# Fitting a nanobody to a charged and greasy site on a response regulator

The site on this response regulator posed a mixed chemical problem. Two aspartates, a glutamine and exposed loop backbone lay beside hydrophobic side chains, so a nanobody had to cover nonpolar surface without stranding polar groups away from water. All structures and outcomes here were computed, so they are plausible predictions that no experiment has checked.

Target sequence: MKSYKYIDVLIAEDDYLVSKMIRGKLEQTGFTIVGEAADGRQAVDMTLLMQPDVVLMDIEMPTMGGLEAAEEIQRNAPTPVVILTAYDTPELIVKASEVGVGAYLRKPPHARDLESAITVALARFGDLMEMARLNEALQQSNAELQTALNQIQTLKGLLPICAQCKKIRDDKGYWHEVEVYIREHSDADFSHGLCPHCLRALYPDFYSGTG

Starting nanobody: EVQLVESGGGLVQPGGSLRLSCAASGFTISSYKMSWVRQAPGKGLEWIGRITTRGYKRYNPSLKSLVTISRDNSKNTLYLQMNSLRAEDTATYYCAREFPYGRGRPERLDDFMDYWGQGTTVTVSS

A model of the two together, with the target as the first chain:
Amino acid sequence: MKSYKYIDVLIAEDDYLVSKMIRGKLEQTGFTIVGEAADGRQAVDMTLLMQPDVVLMDIEMPTMGGLEAAEEIQRNAPTPVVILTAYDTPELIVKASEVGVGAYLRKPPHARDLESAITVALARFGDLMEMARLNEALQQSNAELQTALNQIQTLKGLLPICAQCKKIRDDKGYWHEVEVYIREHSDADFSHGLCPHCLRALYPDFYSGTG
Amino acid sequence: EVQLVESGGGLVQPGGSLRLSCAASGFTISSYKMSWVRQAPGKGLEWIGRITTRGYKRYNPSLKSLVTISRDNSKNTLYLQMNSLRAEDTATYYCAREFPYGRGRPERLDDFMDYWGQGTTVTVSS
């Protein structure tokens, strides 16, 4: 028989006898019940405190209903929620989907249905959270790539250059020698030599053949 | 990188006590649910208990009277105190970081753990 002793289940059900019936079926299957909440507010508070792996939530409870509680749980302490309902109207299905609950079951549930709903809800919630984590990591990587590309592209456009002294103006308005600007805004560096024209100008006796 | 390193295992007499440590690096230990798990020779994994990010502790009912889990956030270290040890408690003891939401279709204990230590061996023998 499978053992789910490491899986903590919180039951939120205002009817004592129904709650005990559900507890019995879950324990028969091997799950551990860490608490029983009698209303949605208790369910939220106990979820924050105990951090169960899954919450079984009756829809119709006094003070705060199950869908309101599920929504607050997803906002403040994301946890898989399985909804228990006496009926599954189209309006309920739409609202449950909008809240993002993991599954719902009709009351009274069989033990096998509880096992299936809980394990599927855990798997789907885990997949969604992993997708969110991966998407955030991808967004971070894209931001880093865009920054690197912008640094490379710093030199592709028109560079504002002084017509007289040939210094380049940066985006803060300061003027820099060409060598300094290029070195600071690219991976390029410089080696120095003289072109043939400047060689002839500086050493005319050598290149004039007079020598 | 995430690492978990267990220590404190060894040979102990029946009825004795032992405290295991699990030093965590690469993450803040209080930001995750953490578990202790053991594996006796030739047996499967047996969950011992967990501590939540808020400090709530839950134990395998069959072991609850024998073990206490604690955490020292300033040392980023998880502890397992074991008392009144018996020969059947001979096992390799692992700490594990729980994957907060489960993974895949969770059918086995290790589907809930994303990082494991290498384990520390406890032998209970006369």

Residues are numbered sequentially along each chain, without an antibody numbering scheme. Each round was built on and compared with the incumbent, the best design up to that point.

## CDR2 and the surface around target D8 and Q51

Round 1 made the CDR2 swap R58Y, which the calculation strongly disfavored. The arginine had formed a salt bridge with target D8, hydrogen bonded to the backbone of target K5 and rested against target D8, T32 and V34. The variant could not be placed reliably, so its contacts are unknown, but losing the positive charge was a likely cause.

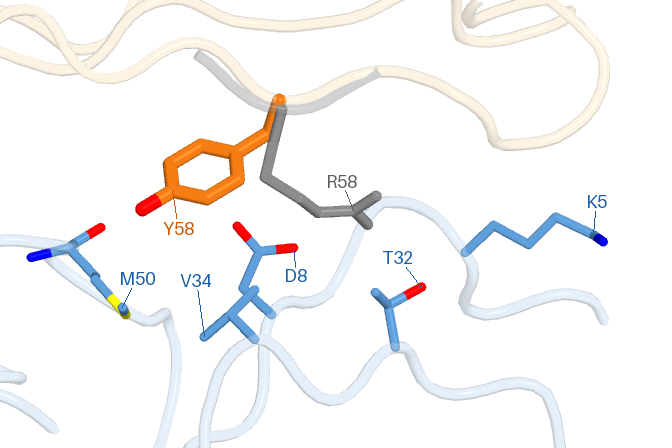
R58Y, laid onto the earlier design's pose, with the old side chain gray, the new one orange and target K5, D8, T32, V34 and M50 blue. Throughout, dashed lines are the polar contacts of just the one model drawn; the text follows the consensus of the predictions, so the two can differ.

Round 2 tried R58Q, and the model made this variant much less likely to bind. Again no dependable binding geometry emerged. Glutamine is flexible and can donate hydrogen bonds, but it is shorter than arginine and neutral, which suggests that polarity alone could not replace the pairing with target D8.

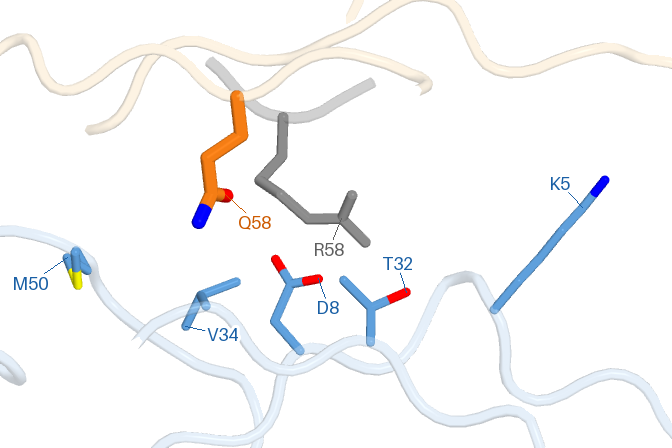
R58Q beside target K5, D8, T32, V34 and M50.

In round 3, the CDR2 swap T53I was predicted to weaken binding. Threonine had hydrogen bonded to target Q51 through both its backbone and its side chain. Isoleucine has no hydroxyl for the second bond, a plausible explanation, although the variant's placement was too uncertain to check it.

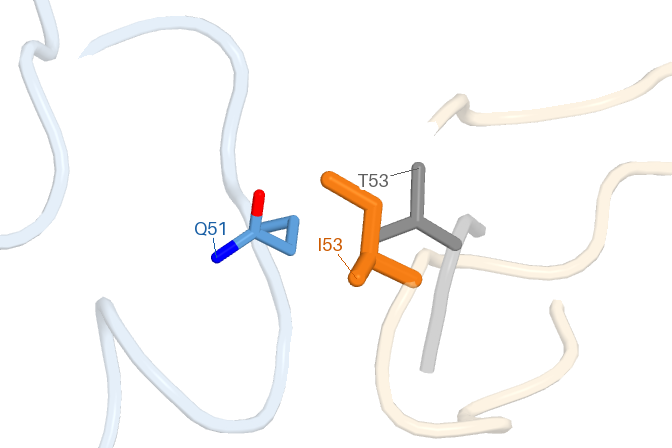
T53I beside target Q51.

Round 4 combined Y56T and R58Y in CDR2, a pair heavily disfavored by the calculation. It removed the ring lying against target M50 along with the arginine that reached target D8, and gave no trustworthy complex. Since R58Y had already been very costly alone, the effect of Y56T could not be separated. The starting design remained the incumbent.

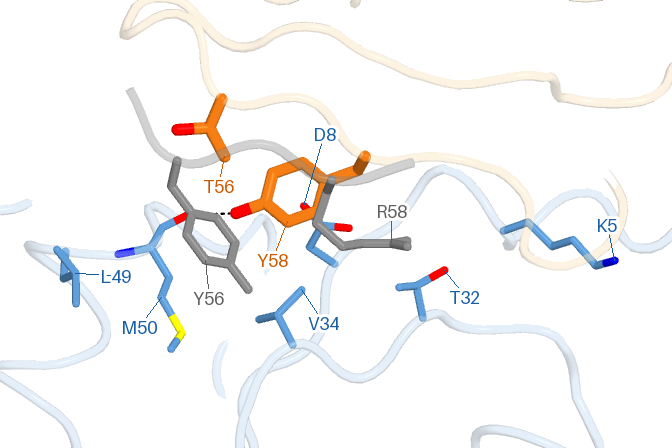
Y56T and R58Y with target K5, D8, T32, V34, L49 and M50.

## CDR3 near the target helix, and the residues around target Q51

Round 5 introduced F99Q in CDR3, which was favored by the calculation and became the incumbent. Phenylalanine had only grazed target E130, and glutamine made no lasting target contact. Elsewhere, binder R54 settled against target Q51 and binder R103 against target G126. The loops may have shifted, but the contacts at position 99 itself did not explain the result.

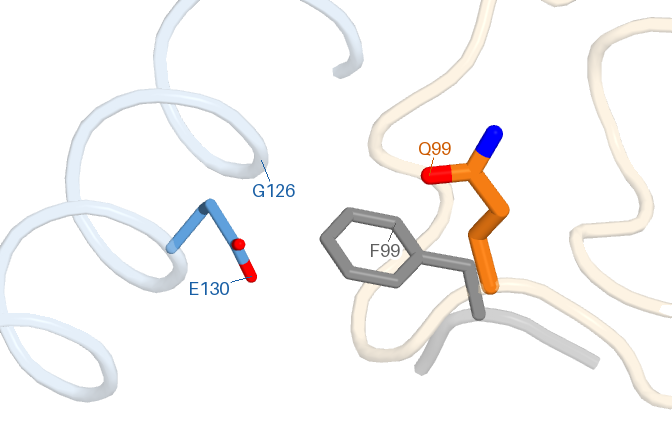
F99Q near target G126 and E130.

The CDR2 swap T52V, in round 6, was predicted to strengthen binding and was carried forward. Threonine had both touched and hydrogen bonded to target Q51. Valine kept only the packing, and binder R54 lost its contact with that glutamine. The two side chains are nearly the same shape, so perhaps the hydroxyl's bond had not repaid the cost of taking it out of water.

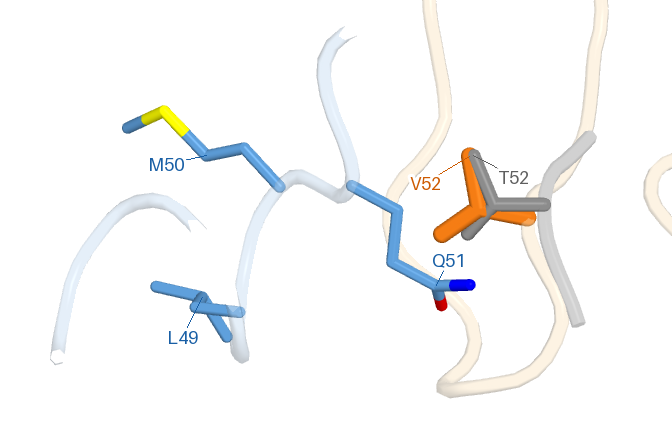
T52V with target L49, M50 and Q51.

Round 7 tested K33Y in CDR1, leaving the nanobody far less likely to bind, by the model. Like lysine, tyrosine lay against target Q51 and hydrogen bonded to its backbone, but the salt bridge with target D53 was gone. New contacts from binder R54 to target Q51 and binder P106 to target I7 did not compensate, which points to the charge as the important feature.

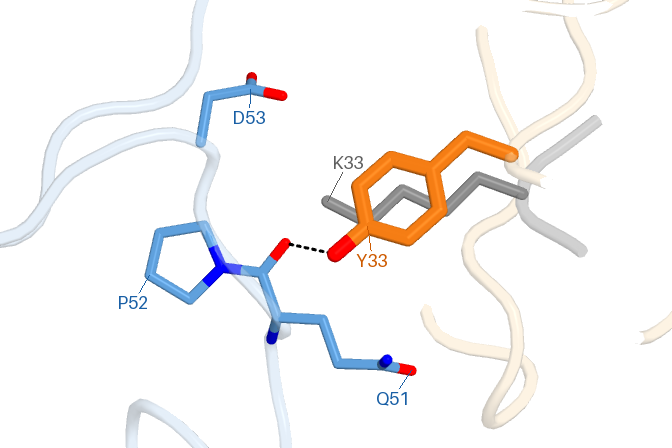
K33Y beside target Q51, P52 and D53.

## Aromatic rings along the helix and the aspartates

In round 8, Y101F in CDR3 left predicted binding about the same, and the incumbent stayed. Tyrosine had covered target F125 and M129 on a helix, while phenylalanine retained only the methionine contact. The hydroxyl appeared dispensable on this nonpolar patch.

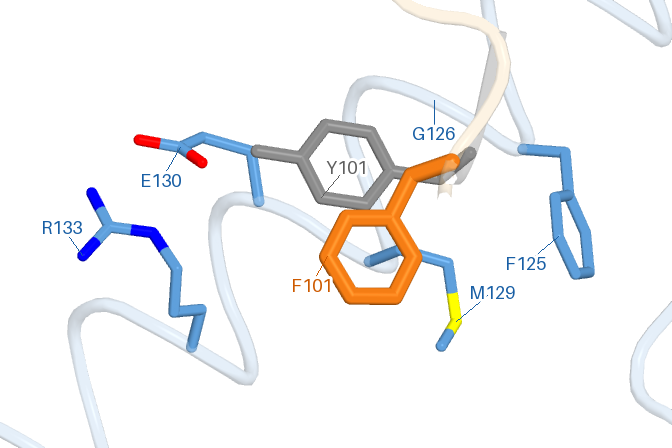
Y101F with target F125, G126, M129, E130 and R133.

Round 9 made the CDR2 swap R50Y, and the calculation disfavored it. Arginine had formed salt bridges with target D8 and D53, whereas tyrosine touched and hydrogen bonded to D8 alone. Neighbors rearranged too: binder R54 lost its backbone bond to target Q51 and met target L48, and framework residue W47 came away from target K5. A neutral hydroxyl was probably a poor substitute for a cation between two carboxylates.

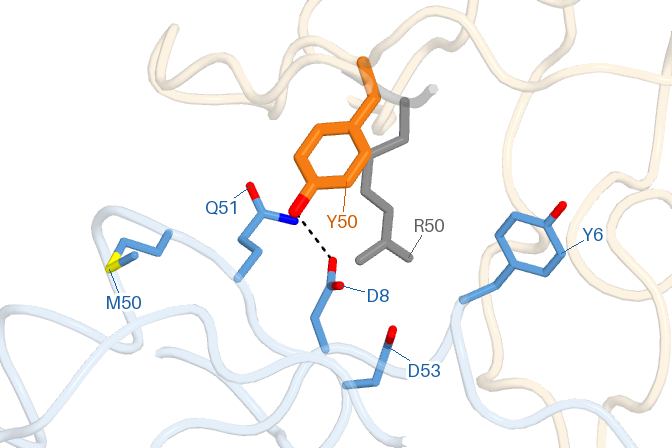
R50Y among target Y6, D8, M50, Q51 and D53.

With F112Y in CDR3, the round 10 variant was about as likely to bind as the incumbent, by the model, and was not kept. The ring still sat against target Y6, I7 and D53, and its new hydroxyl hydrogen bonded to that aspartate. The bond may only have replaced ones that both groups would otherwise make with water.

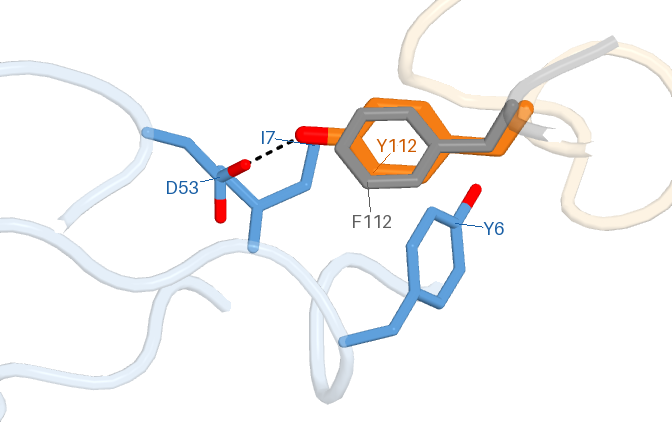
F112Y beside target Y6, I7 and D53.

## Packing against the target's Q51 and Y6 loops

Round 11 tried V52E in CDR2, which was predicted to weaken binding sharply. Valine had rested against target Q51, and the model found no convincing placement for the glutamate variant. A longer, negatively charged side chain probably fitted badly in a spot close to the target's aspartates.

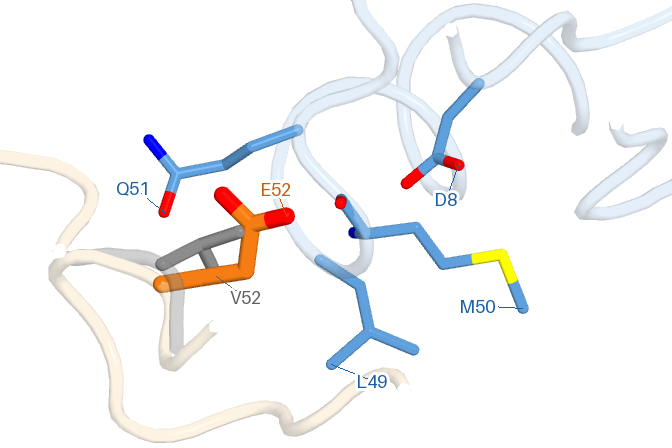
V52E with target D8, L49, M50 and Q51.

Round 12 paired Y101W with L109D in CDR3 and was strongly disfavored by the calculation. Tryptophan kept the contacts with target F125 and M129 and added target R133. Aspartate still touched target Y6 and hydrogen bonded to target S3, but the backbone bonds from binder positions 109 and 106 to Y6 disappeared, among other changes. A charge replacing leucine may have unsettled the loop, though neither swap was tested alone.

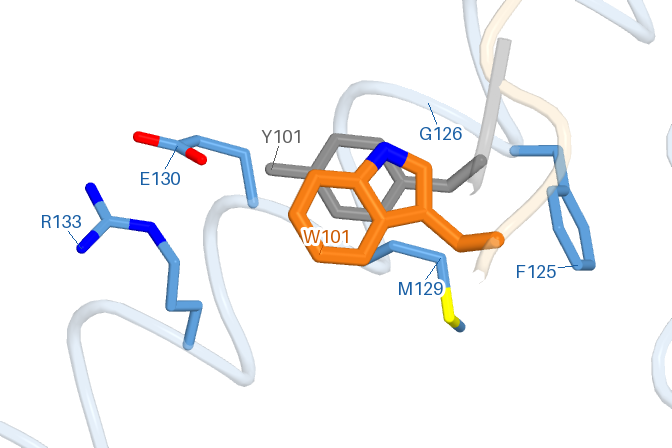
Y101W with target F125, G126, M129, E130 and R133.

The calculation was essentially indifferent to V52I in round 13, so valine stayed. Isoleucine reached target M50 as well as Q51. Meanwhile binder Y56 traded target M50 for L49, and binder R54 met target L49 but lost its backbone bond to target Q51. The extra carbon seemed to redistribute contacts without a net benefit.

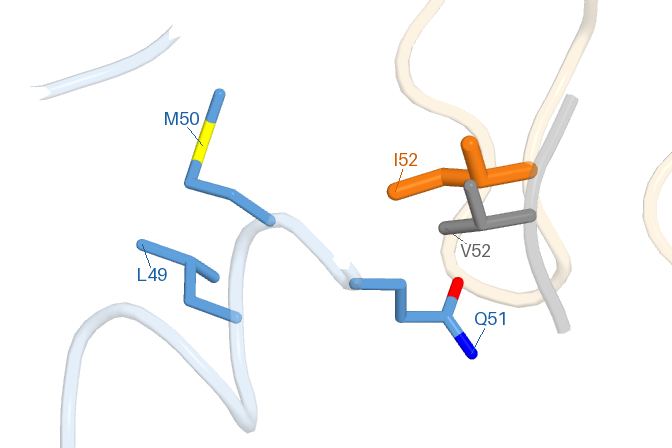
V52I beside target L49, M50 and Q51.

Round 14 tested L109V in CDR3, and the model judged it less likely to bind. Valine still touched target Y6, but the backbone hydrogen bond that leucine had made to it was lost, as with aspartate. Valine is shorter and branches next to the backbone, so it may have held the loop in a less suitable shape.

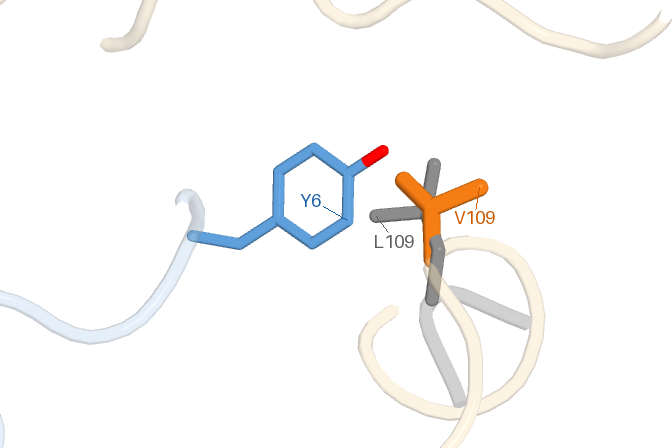
L109V beside target Y6.

## Charged side chains across the three CDRs

Round 15 combined K33R in CDR1 with E107D in CDR3; the pair was predicted to strengthen binding, and both swaps entered the incumbent. Arginine preserved lysine's salt bridge with target D53, its packing against target Q51 and its bond to that residue's backbone. Binder E107 had touched target K2 and Y4 and made a backbone bond to target Y6, while aspartate merely brushed Y4 and Y6. Binder P106 gained contact with target Y4, and binder R54 lost its backbone bond to target Q51. These contacts offered no clear explanation, and neither swap can take the credit alone.

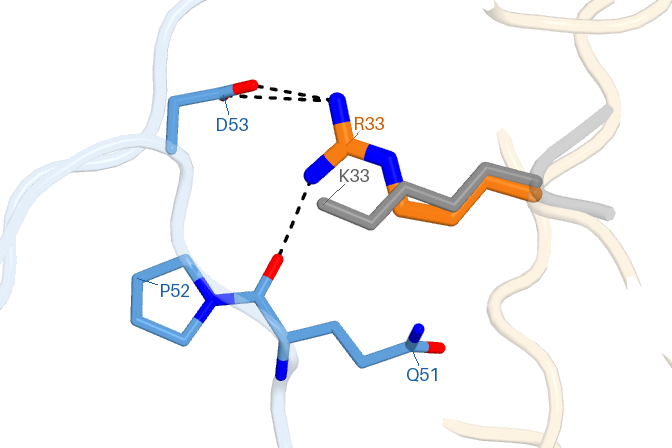
K33R with target Q51, P52 and D53.

In round 16, R54K in CDR2 and the CDR3 reversion Q99F together made little difference to predicted binding, and neither was kept. Arginine had leaned on target L48, whereas lysine only skimmed target L48, L49 and Q51. Neither residue at binder position 99 held a steady target contact, so glutamine's earlier advantage may have depended on the surrounding sequence.

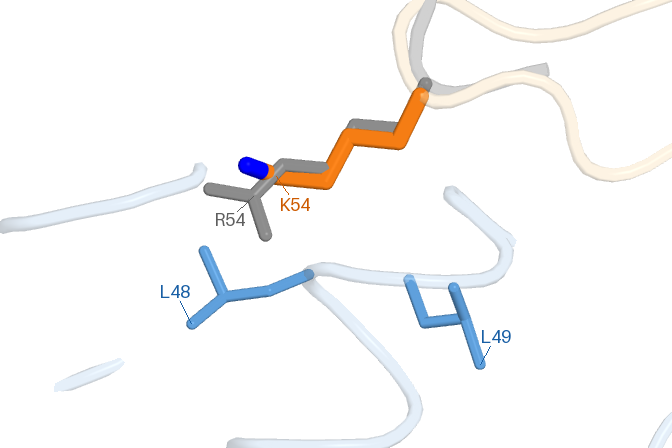
R54K near target L48 and L49.

Round 17 made R54K alone, which the calculation neither favored nor disfavored, leaving the incumbent in place. Lysine again exchanged the packing against target L48 for glancing contacts, and binder R103 gained a salt bridge with target E130. Either long, basic side chain seemed acceptable here.

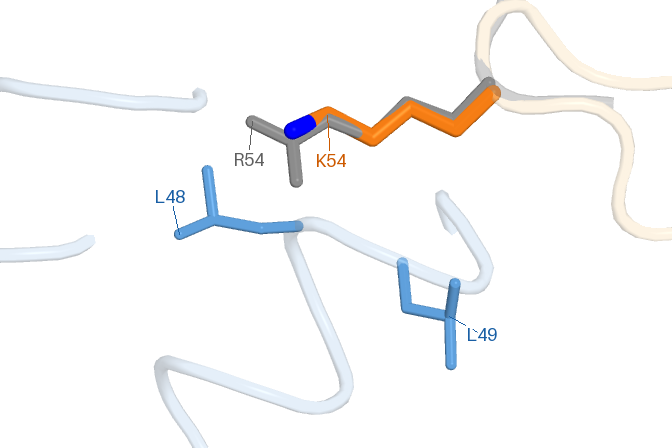
R54K as a single swap, with target L48 and L49.

Round 18 tried R58D in CDR2, and the result was much less likely to bind, by the model. Aspartate lost the arginine's contacts and put a negative charge close to target D8. In CDR3, binder L109 also lost its backbone bond to target Y6, and binder F112 left target I7. Repulsion probably contributed, but the neutral replacements had also fared very badly, suggesting that losing arginine was the main cost.

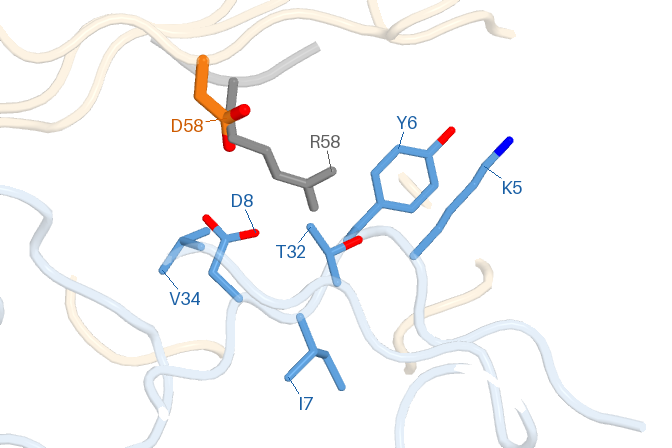
R58D with target K5, Y6, I7, D8, T32 and V34.

## The interface as a whole

The best design was the incumbent from round 15, carrying K33R, T52V, F99Q and E107D. The calculation strongly favored it over the start, and its interface was predicted with confidence.

Final nanobody: EVQLVESGGGLVQPGGSLRLSCAASGFTISSYRMSWVRQAPGKGLEWIGRIVTRGYKRYNPSLKSLVTISRDNSKNTLYLQMNSLRAEDTATYYCAREQPYGRGRPDRLDDFMDYWGQGTTVTVSS

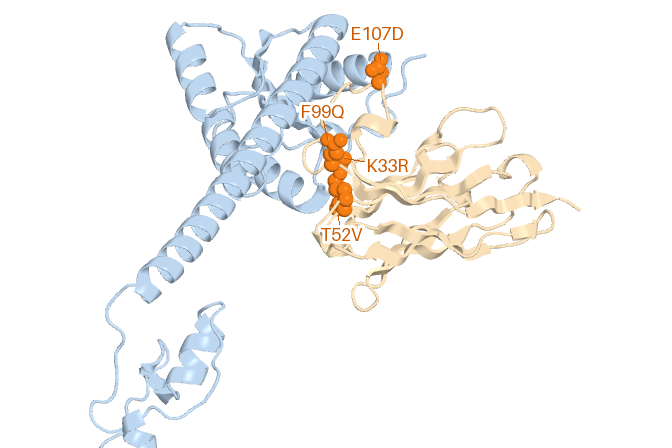
The final complex, with the target pale blue, the binder pale orange and side chains that differ from the start as orange spheres.

Above all, the predictions favored positive charge facing target D8 and D53: arginine at binder positions 58 and 50, and arginine or lysine at 33. Against target Q51, they preferred a compact nonpolar residue, valine or isoleucine, at binder position 52, next to a hydrogen-bonding threonine at 53.

In CDR3, the model favored leucine at 109, with its backbone bonded to target Y6. It accepted either phenylalanine or tyrosine at binder position 112, over target Y6 and I7, and at binder position 101, over target M129. The changes to avoid, by these predictions, were replacing the three key cations with neutral or acidic residues, placing an acid at binder position 52, and shortening the leucine at 109.